Binder side chains on the NamZ C-terminal domain: a residue-by-residue walk through one design run

The surface in question is a mostly greasy patch on the C-terminal domain of the bacterial peptidoglycan beta-N-acetylmuramidase NamZ. It is built from a helix near the start of the chain, a short stretch in the middle, and helices towards the end. Arginines and a few acidic residues sit around the nonpolar centre, so a binder here needs both greasy side chains and well-placed charges. The binder is an 83-residue helical minibinder that lays helix 1 and helix 3 on this patch. All structures here are computed models, and every change in binding is a prediction, not a measurement.

Target: MPHLSTATVYPGLCLIEGTNLSEGRGTALPFEATGAPWCDADGLARRLNASGLAGVRFRPIRFVPSASKHAGAACAGVQIHVTDRGAFRPVEAGLHVVAAFLADAPDRCAFLPSSWEGRPPHFDLLIGDAAIREGLLAGAEVAELVAGWAESERDFRAERAPFLLY
Starting binder: SLEDEIAAKIALRALSYFMKDLGLSDEETAEIIKEFEEISEKEGYDSAEMFKQMLWVKEYLAENKGKITKEELEQVMRDAYND

Structure prediction before any mutation:
């Protein structure tokens, strides 16, 4: 049952739902494979594996989704393999995946527009902050975009002391 | 950790917006999320189990046109846990 492997990557790879990339729906690897018809699978895998992400490896893959985005089209992209669940950081990995696709095909890879007037883009709704999408479009490094989370963690932990989330 | 908390929030938002895309109201969506969290706390499910359970709940809702009772939610979450 691949459910644990899917669950491990899901919080980061669900961010792909806010882009024009396939998140692997309609394949045997939903959320564990991502790509699009225009992508350079080998280049993406090399870029991602060189990014310094702990506990994960990316392999070039080709697939044809039977449903959802790019259904019926031959897609190229990466398959995500978690090698150390303790070191793996799913949200950071998901941001690196989006950044890599944007870097390799900036004229083709895009964030999906809002589904209706007045609604923020789905990516912004998932991540909870429009600045991440805007920063990725501007070419900011993922490390830069998430740097404030460590500062927020100190403030958040101080505020959170009187209650538990888990 | 902060990464775990952010990941949990993103996954819950993904489930919430999936439900709205199926046609559930804000109120229906909020109630299912609330029940999910209450069951998780009662049963002591951790974050790793919660992500798997969220995926199983998404599949159930898709197959049942967005309909789920509290009893069905408990069973889906237990089945995911025991899988």
């Amino acid at each position: 049952m691949p459910h644990l492997s899917t669950a491990t990557v899901y919080p980061g790879l669900c961010l792909i739902e806010g882009t024009n990339l396939s998140e692997g729906r309609g394949t045997a690897l939903p959320f564990e494979a991502t790509g699009a018809p225009w992508c350079d699978a080998d280049g993406l895998a090399r870029r991602l594996n060189a990014s310094g992400l702990a506990g994960v490896r990316f392999r070039p893959i080709r697939f044809v989704p039977s449903a959802s985005k790019h259904a019926g089209a031959a897609c190229a992209g990466v398959q995500i393999h978690v090698t150390d669940r303790g070191a793996f950081r799913p949200v950071e990995a998901g941001l690196h995946v989006v950044a890599a696709f944007l870097a390799d095909a900036p004229d083709r890879c895009a964030f999906l527009p809002s589904s209706w007037e007045g609604r923020p883009p789905h990516f912004d709704l998932l991540i909870g902050d429009a600045a991440i999408r805007e920063g990725l479009l501007a070419g900011a490094e993922v490390a830069e975009l998430v740097a404030g989370w460590a500062e927020s963690e100190r403030d958040f932990r101080a505020e959170r002391a009187p209650f538990l989330l888990y | 950790s902060l990464e775990d908390e952010i990941a949990a929030k993103i996954a819950l938002r993904a489930l919430s917006y999936f439900m709205k895309d199926l046609g559930l109201s804000d109120e229906e969506t909020a109630e299912i999320i609330k029940e999910f969290e209450e069951i998780s706390e009662k049963e002591g499910y951790d974050s790793a189990e919660m992500f798997k359970q969220m995926l199983w709940v998404k599949e159930y809702l898709a197959e049942n046109k967005g309909k789920i009772t509290k009893e069905e939610l408990e069973q889906v979450m237990r089945d995911a846990y025991n899988d």

In the starting model, helix 1 of the binder ran along the target with I6 and I10 on V91, A7 on P11, A11 on Y10 and A14 on C14. Binder R13 packed on L126 and hydrogen-bonded to its backbone, while binder E5 paired with R160. From helix 3, F51 and L55 covered A7 and its neighbours, W56 sat on M1, and K58 reached Y10 and E17. Each variant below was built on the template, meaning the best design up to that point.

1. The first variant changed three helix 1 positions of the starting design. With E5S+I10Y+R13K, this binder was predicted to grip the target much worse, so the template stayed as it was. In the template, E5 made a salt bridge with R160, I10 lay on V91, and R13 held L126. The variant gave no reliable model of the complex, so there are no new contacts to compare. Serine has no charge to offer R160, which may have contributed, but the three changes can't be separated.

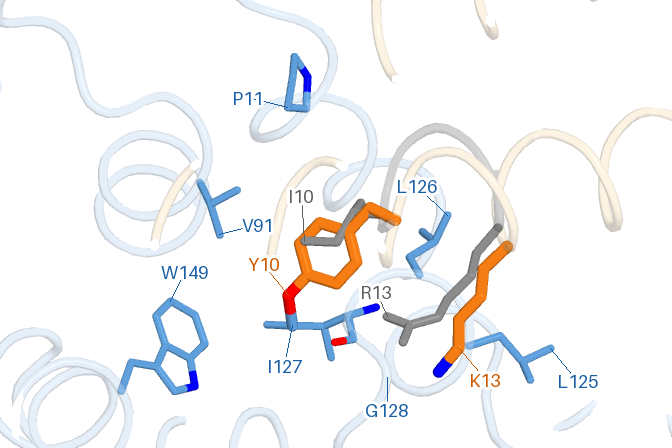
Close-up of I10Y and R13K, with the old side chains in gray, the new ones in orange and target residues including V91, L126 and I127 in blue. The close-ups each come from a single predicted structure, whose polar contacts are dashed; the text goes by what most predictions agree on, which may be fewer bonds.

2. Next came two neighbours in the middle of helix 1. If A11V+L12I was engineered into this binder, the target was predicted to find it a tighter partner, and the variant became the new template. A11 had touched only Y10, whereas V11 reached both Y10 and P11. Position 12 had no steady target contact before or after. Two contacts elsewhere went missing, A14 with C14 and Y17 with H122. The likely gain is the slightly larger nonpolar side chain at 11 covering more of a nonpolar spot.

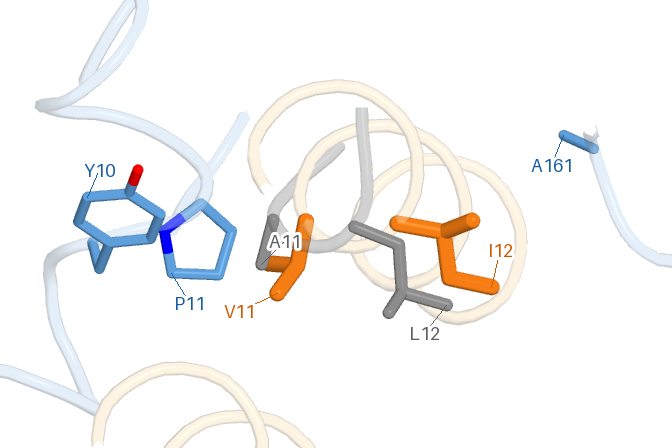
Close-up of A11V and L12I near target residues Y10, P11 and A161.

3. This variant revisited position 12 and added a change at the start of helix 3. The likely effect of I12K+A48P was that predicted binding got stronger, and both changes were carried forward. I12 had made no steady contact, but K12 lay against Y166 of the target. A48 had also been idle, while P48 rested on L4. Nearby, the binder's K52 picked up H3. A nonpolar proline suits a leucine neighbour, though the pair was tested together and neither change can claim the gain alone.

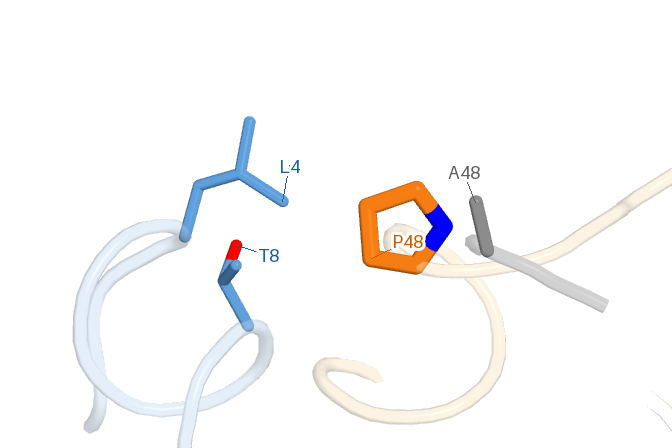
Close-up of A48P near target residues L4 and T8.

4. Attention moved to helix 3. With F51M+K58Y, this binder was predicted to grip the target much worse, and the template was kept. F51 had covered A7 and P11; M51 covered P2 and A7 instead. K58 had hydrogen-bonded to Y10 despite sitting near the like-charged R25, while Y58 made only loose contact with R25 and F31. The whole binder also shifted, and L2 gained A150. Losing the lysine's bond to Y10 is a reasonable suspect, but F51M changed at the same time.

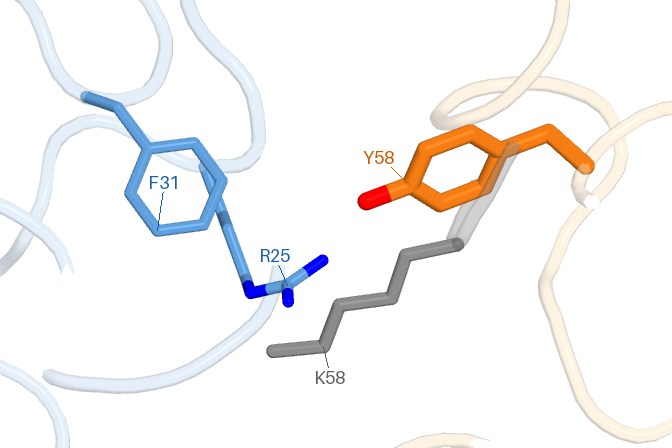
Close-up of K58Y, with the old binder laid onto the new pose, near target residues R25 and F31.

5. Helix 3 again, with position 58 now paired with 55. If L55I+K58S was engineered into this binder, the target was predicted to find it a much looser partner; the template did not change. I55 kept P2, A7 and Y10 but let go of T6. S58 touched nothing steadily, so the hydrogen bond to Y10 was gone here too. P48 also came off L4, and K52 came off H3. Serine is probably too short to replace lysine's reach, though the separate cost of L55I is unknown.

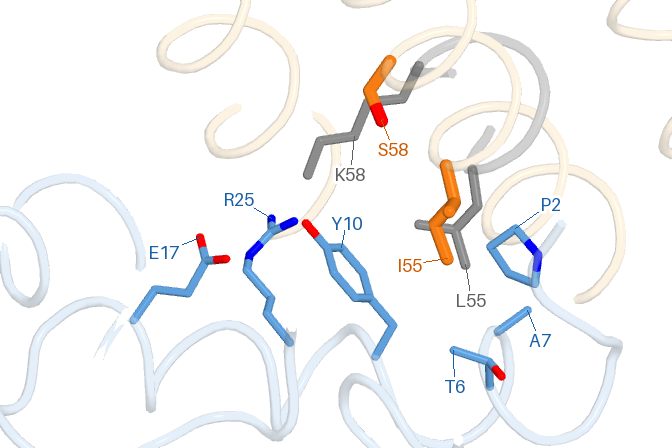
Close-up of L55I and K58S near target residues including T6, A7, Y10 and E17.

6. This variant touched both helices at once. The likely effect of K12D+W56Y was that predicted binding got much weaker, and the template stayed. D12 lost the contact that K12 had made with Y166. W56 had packed on M1 and P2 while its side chain hydrogen-bonded to the backbone of P2; Y56 kept only the packing on P2. Tyrosine is smaller than tryptophan, which fits the thinner coverage, but the charge swap at 12 may have mattered as well.

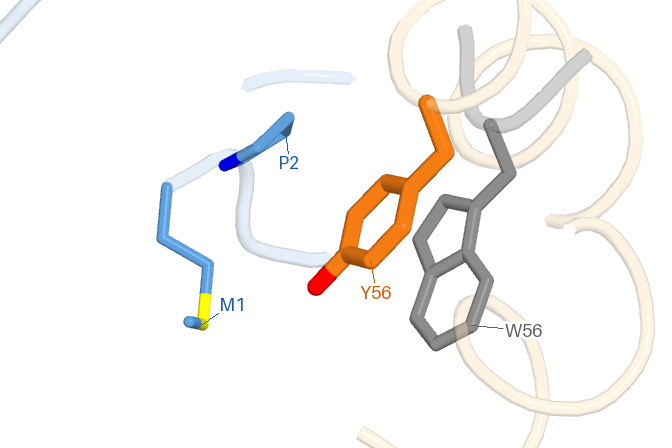
Close-up of W56Y near target residues M1 and P2.

7. Two helix 1 positions facing Y10 were changed together. With V11Y+A14G, this binder was predicted to grip the target much worse, and neither change was kept. Y11 actually gained on paper, packing on A7, Y10 and P11 and hydrogen-bonding to the backbone of A7. G14 was left with only a faint contact to Y10. The binder shifted: I10 moved off V91 and I127 onto Y10 and C14, and R13 lost its bond to the backbone of L126. Tyrosine's bulk may have forced that shift.

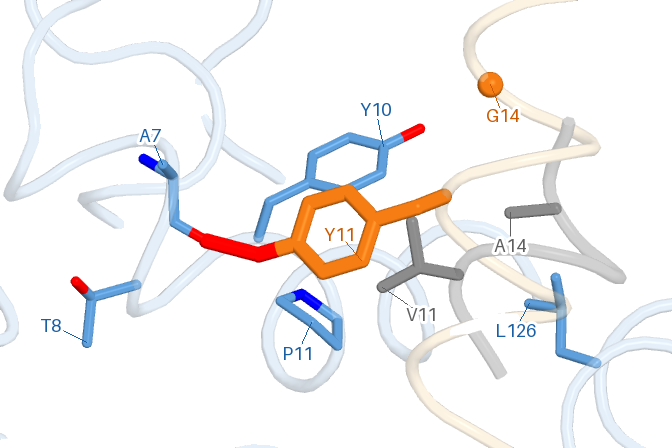
Close-up of V11Y and A14G near target residues including A7, Y10, P11 and L126.

8. Position 13 was tested again, alongside position 9 and one on helix 2. If K9Y+R13K+A30S was engineered into this binder, the target was predicted to find it a much looser partner, so the template held. K9 had made no steady contact, yet Y9 packed on I127, G128, F156, R160 and L164 and bonded to the backbone of L125. R13 had packed on L126 and bonded to the backbone of L126 and I127; K13 moved to L125 and the backbone of F163 and Y166. Position 30 touched nothing either way. The contact list grew, so it does not explain this result.

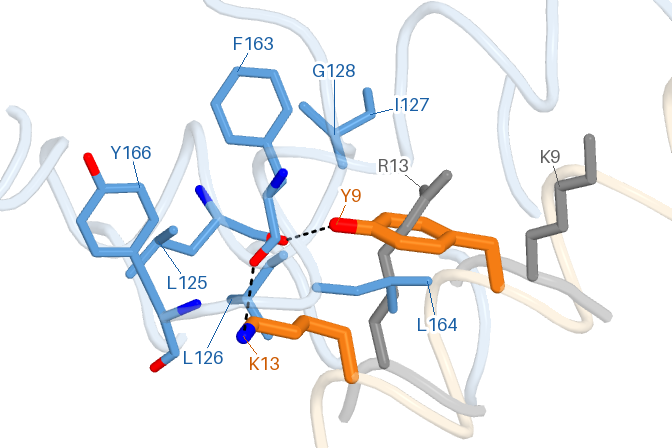
Close-up of K9Y and R13K near target residues including L125, L126, F163 and L164.

9. Three contacting positions changed at once. The likely effect of R13Q+A14E+W56F was that predicted binding got much weaker, and the template was unchanged. R13 had held the backbone of L126 and I127, A14 had sat on Y10, and W56 had covered M1 and P2. The model of the variant was too uncertain to show what replaced those contacts. Phenylalanine's side chain cannot make the hydrogen bond to P2 that tryptophan made, one probable loss among several.

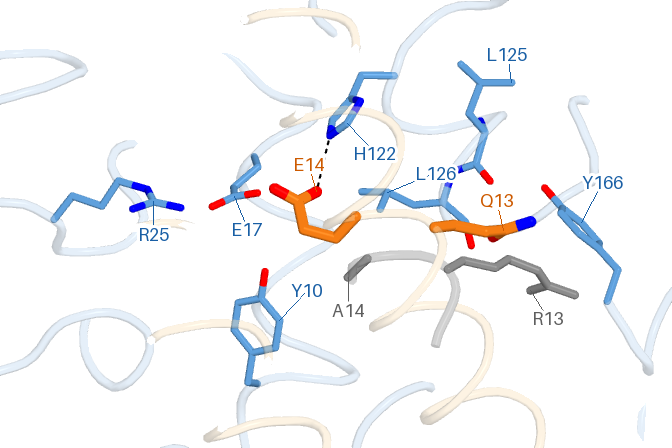
Close-up of R13Q and A14E near target residues including Y10, L125, L126 and Y166.

10. This one mixed two helix 2 changes with one on helix 3. With D26E+I33S+K52Q, this binder was predicted to grip the target much worse, and the template stayed. Positions 26 and 33 made no steady contact with the target before or after. K52 had rested on H3, while Q52 hydrogen-bonded to the backbone of P2, and L2 gained A150. Those contacts don't account for so large a drop. I33S swapped a greasy side chain for a polar one away from the target, which might have disturbed the binder itself, but that is a guess.

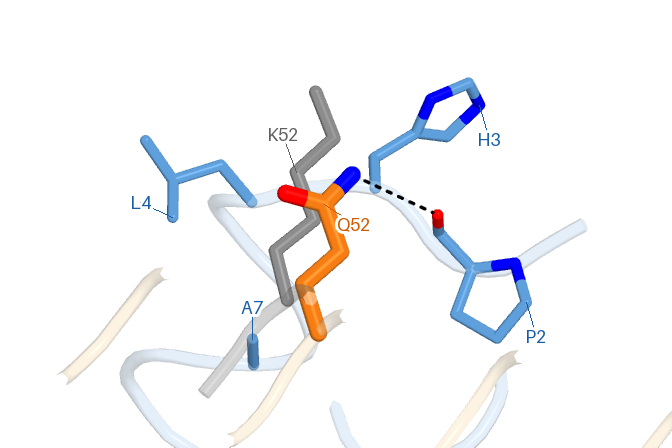
Close-up of K52Q near target residues P2, H3, L4 and A7.

11. Position 13 came up once more, with another helix 2 change. If R13W+D26F was engineered into this binder, the target was predicted to find it a much looser partner; nothing was carried forward. R13 had packed on L126 and bonded to the backbone of L126 and I127. D26 had not touched the target. No trustworthy model came out, so the new contacts are unknown. Tryptophan lacks arginine's charge and is much bulkier, a plausible problem at this spot, though D26F can't be excluded.

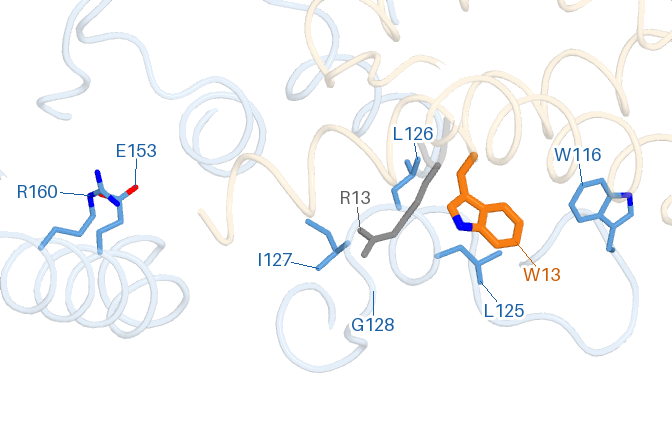
Close-up of R13W near target residues including L126, I127, E153 and R160.

12. Two adjacent helix 1 positions changed, plus one on helix 3. The likely effect of I10L+V11Y+E59D was that predicted binding got much weaker, and the template remained. I10 had packed on P11, V91 and I127, V11 on Y10 and P11, and E59 on M1 and P2. The variant's pose could not be modelled with confidence. V11Y had now appeared in two variants with large predicted losses, which fits tyrosine being too big there, but it had company both times.

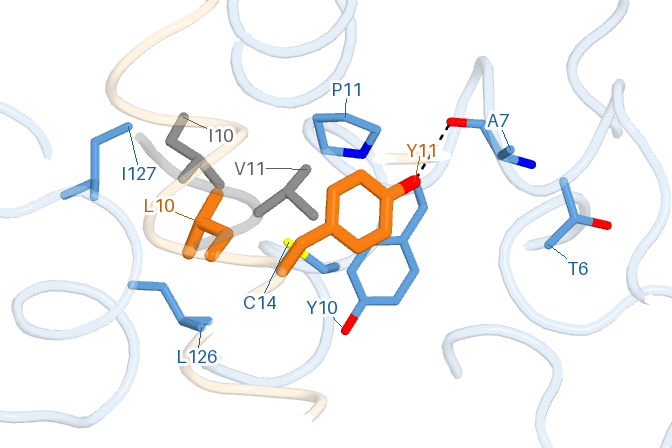
Close-up of I10L and V11Y near target residues including Y10, P11, C14 and I127.

13. Here position 14 got a larger side chain and position 56 a smaller one. With A14M+W56Y, this binder was predicted to grip the target much worse, and the template was retained. M14 added C14 and L126 to the Y10 contact that A14 already had. Y56 kept M1 but lost P2, both the packing and the hydrogen bond to its backbone. The binder also shifted, V11 came off Y10 and P11, and P48 came off L4. Methionine's extra bulk may have pushed helix 1 out of place.

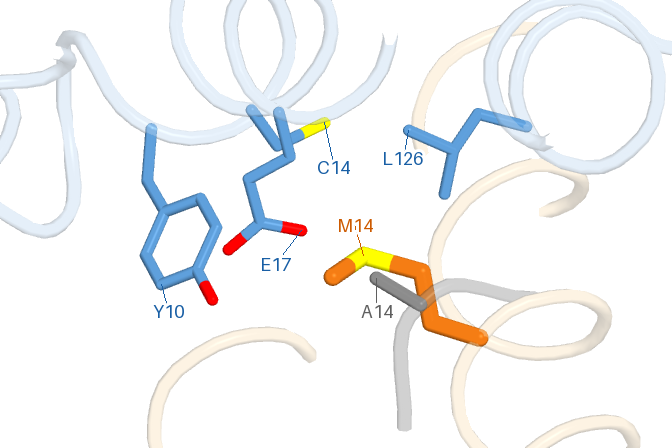
Close-up of A14M near target residues Y10, C14, E17 and L126.

14. This variant worked along helix 1, near its start and its end. If E3D+I6R+K20M was engineered into this binder, the target was predicted to find it a tighter partner, and all three changes joined the template. D3 kept R89, V91 and the backbone bonds to V91 and E92, losing only P90; it still sat near the like-charged E92. R6 kept V91 and W149 and added a hydrogen bond to the backbone of V146. K20 had been idle, while M20 packed on L165. Arginine can pack and hydrogen-bond at once, which may have helped, but no single change can be credited.

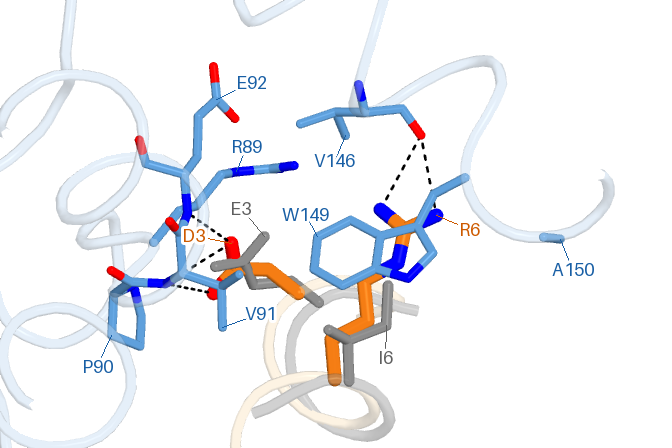
Close-up of E3D and I6R near target residues including R89, V91, V146 and W149.

15. Two positions away from the target were changed. The likely effect of L22K+D83N was that predicted binding got neither stronger nor weaker, and the template was left alone. Position 22 is near the end of helix 1 and position 83 is the last residue of the chain. Neither touched the target steadily before or after, so the flat result is what the contacts would suggest.

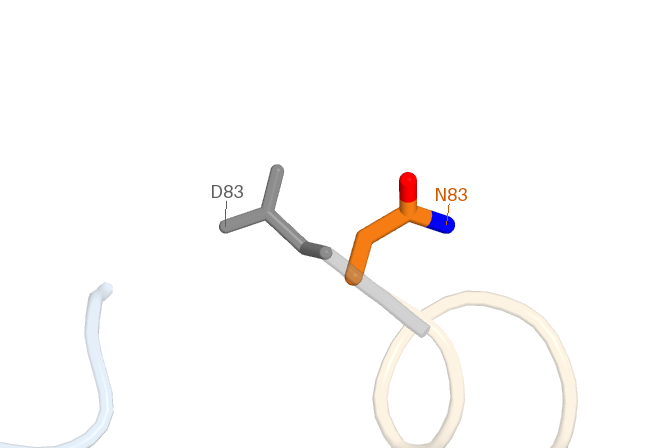
Close-up of D83N, with no target residue close enough to be drawn.

16. Position 13 returned, this time with position 52. With R13K+K52E, this binder was predicted to grip the target worse, so the template stood. R13 had by now added a salt bridge with E153 to its hold on L126 and I127. K13 kept only the packing on L126. E52 swapped H3 for A7, I10 lost P11, and P48 lost L4. Although lysine is also positively charged, it did not recover arginine's bonds here, which probably cost something.

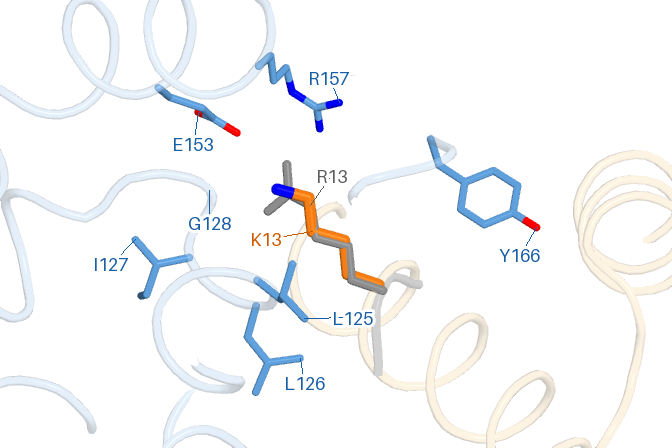
Close-up of R13K near target residues including L126, I127 and E153.

17. A charge reversal on helix 3 came with two other changes. If S16A+K58E+D83N was engineered into this binder, the target was predicted to find it a much looser partner, and the template was kept. K58 had paired with E17 while sitting near R25; E58 paired with R25 instead. A16 gained Y166, and D46 paired with R85. F51 traded P11 for T6 and Y10, while L55 lost A7 and Y10. The likely cost is that a negative side chain cannot pair with E17, though S16A is not ruled out.

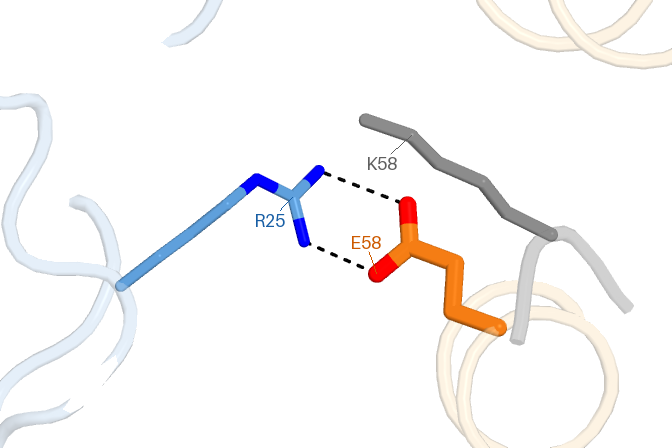
Close-up of K58E, with the old binder laid onto the new pose, near target residue R25.

18. Position 14 was enlarged again, with a charge reversal at 59. The likely effect of A14I+E59R was that predicted binding got much weaker, and the template stayed. I14 packed on Y10, C14 and L126, more than A14 had managed. R59 lost the contacts E59 had made with M1 and P2. R13 and Y17 gained L164 and M20 gained F163, but I10 lost L15, V11 lost Y10 and R13 lost L126. Extra bulk at 14 may have unsettled its neighbours.

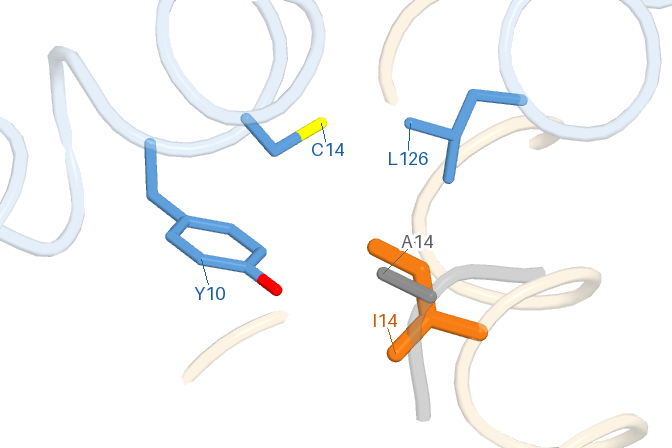
Close-up of A14I near target residues Y10, C14 and L126.

The best design was therefore the template set by variant 14, which carries E3D+I6R+A11V+L12K+K20M+A48P relative to the start and is predicted to bind far better.

Final binder: SLDDERAAKIVKRALSYFMMDLGLSDEETAEIIKEFEEISEKEGYDSPEMFKQMLWVKEYLAENKGKITKEELEQVMRDAYND

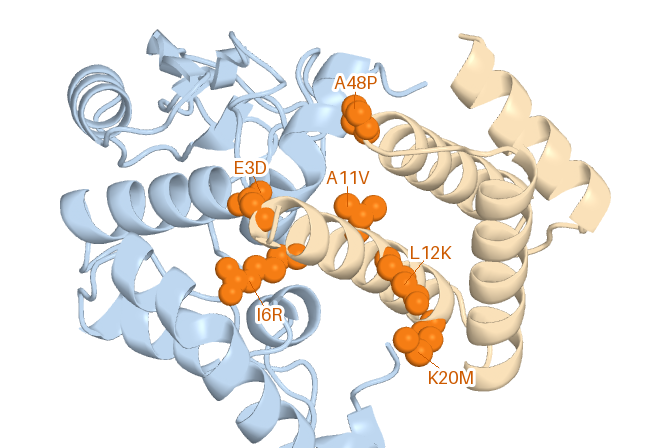
The whole final complex, with the target in pale blue, the binder in pale orange and the side chains that differ from the start as orange spheres.

What this target wants from a binder, as far as the predictions go, is a close-fitting helix 1 backed by a greasy, partly charged helix 3. Nearly all the changes were tested in groups, so these are leanings, not rules.

On helix 1, the predictions favor isoleucine at 10, against P11, V91 and I127, and a small nonpolar side chain at 11, where valine did well and tyrosine did not. They favor keeping alanine at 14: glycine, glutamate, methionine and isoleucine all came with large losses, even when the bigger ones touched more of the target. Arginine at 13 looks valuable for its hold on L126, I127 and E153, since every variant with lysine, glutamine or tryptophan there was predicted to be worse. Aspartate at 3, arginine at 6, lysine at 12 and methionine at 20 all belong to the best design, but their separate shares are unknown.

On helix 3, the predictions favor phenylalanine at 51, leucine at 55 and tryptophan at 56, covering the patch from M1 to P11, with proline at 48 beside L4. Lysine at 58 suits Y10 and E17; tyrosine, serine and glutamate there all accompanied large losses.

The things to avoid are bulk at 11 and 14, loss of arginine at 13, and loss of positive charge at 58. A longer contact list is also a poor guide by itself, because several variants gained contacts and were still predicted to bind much worse.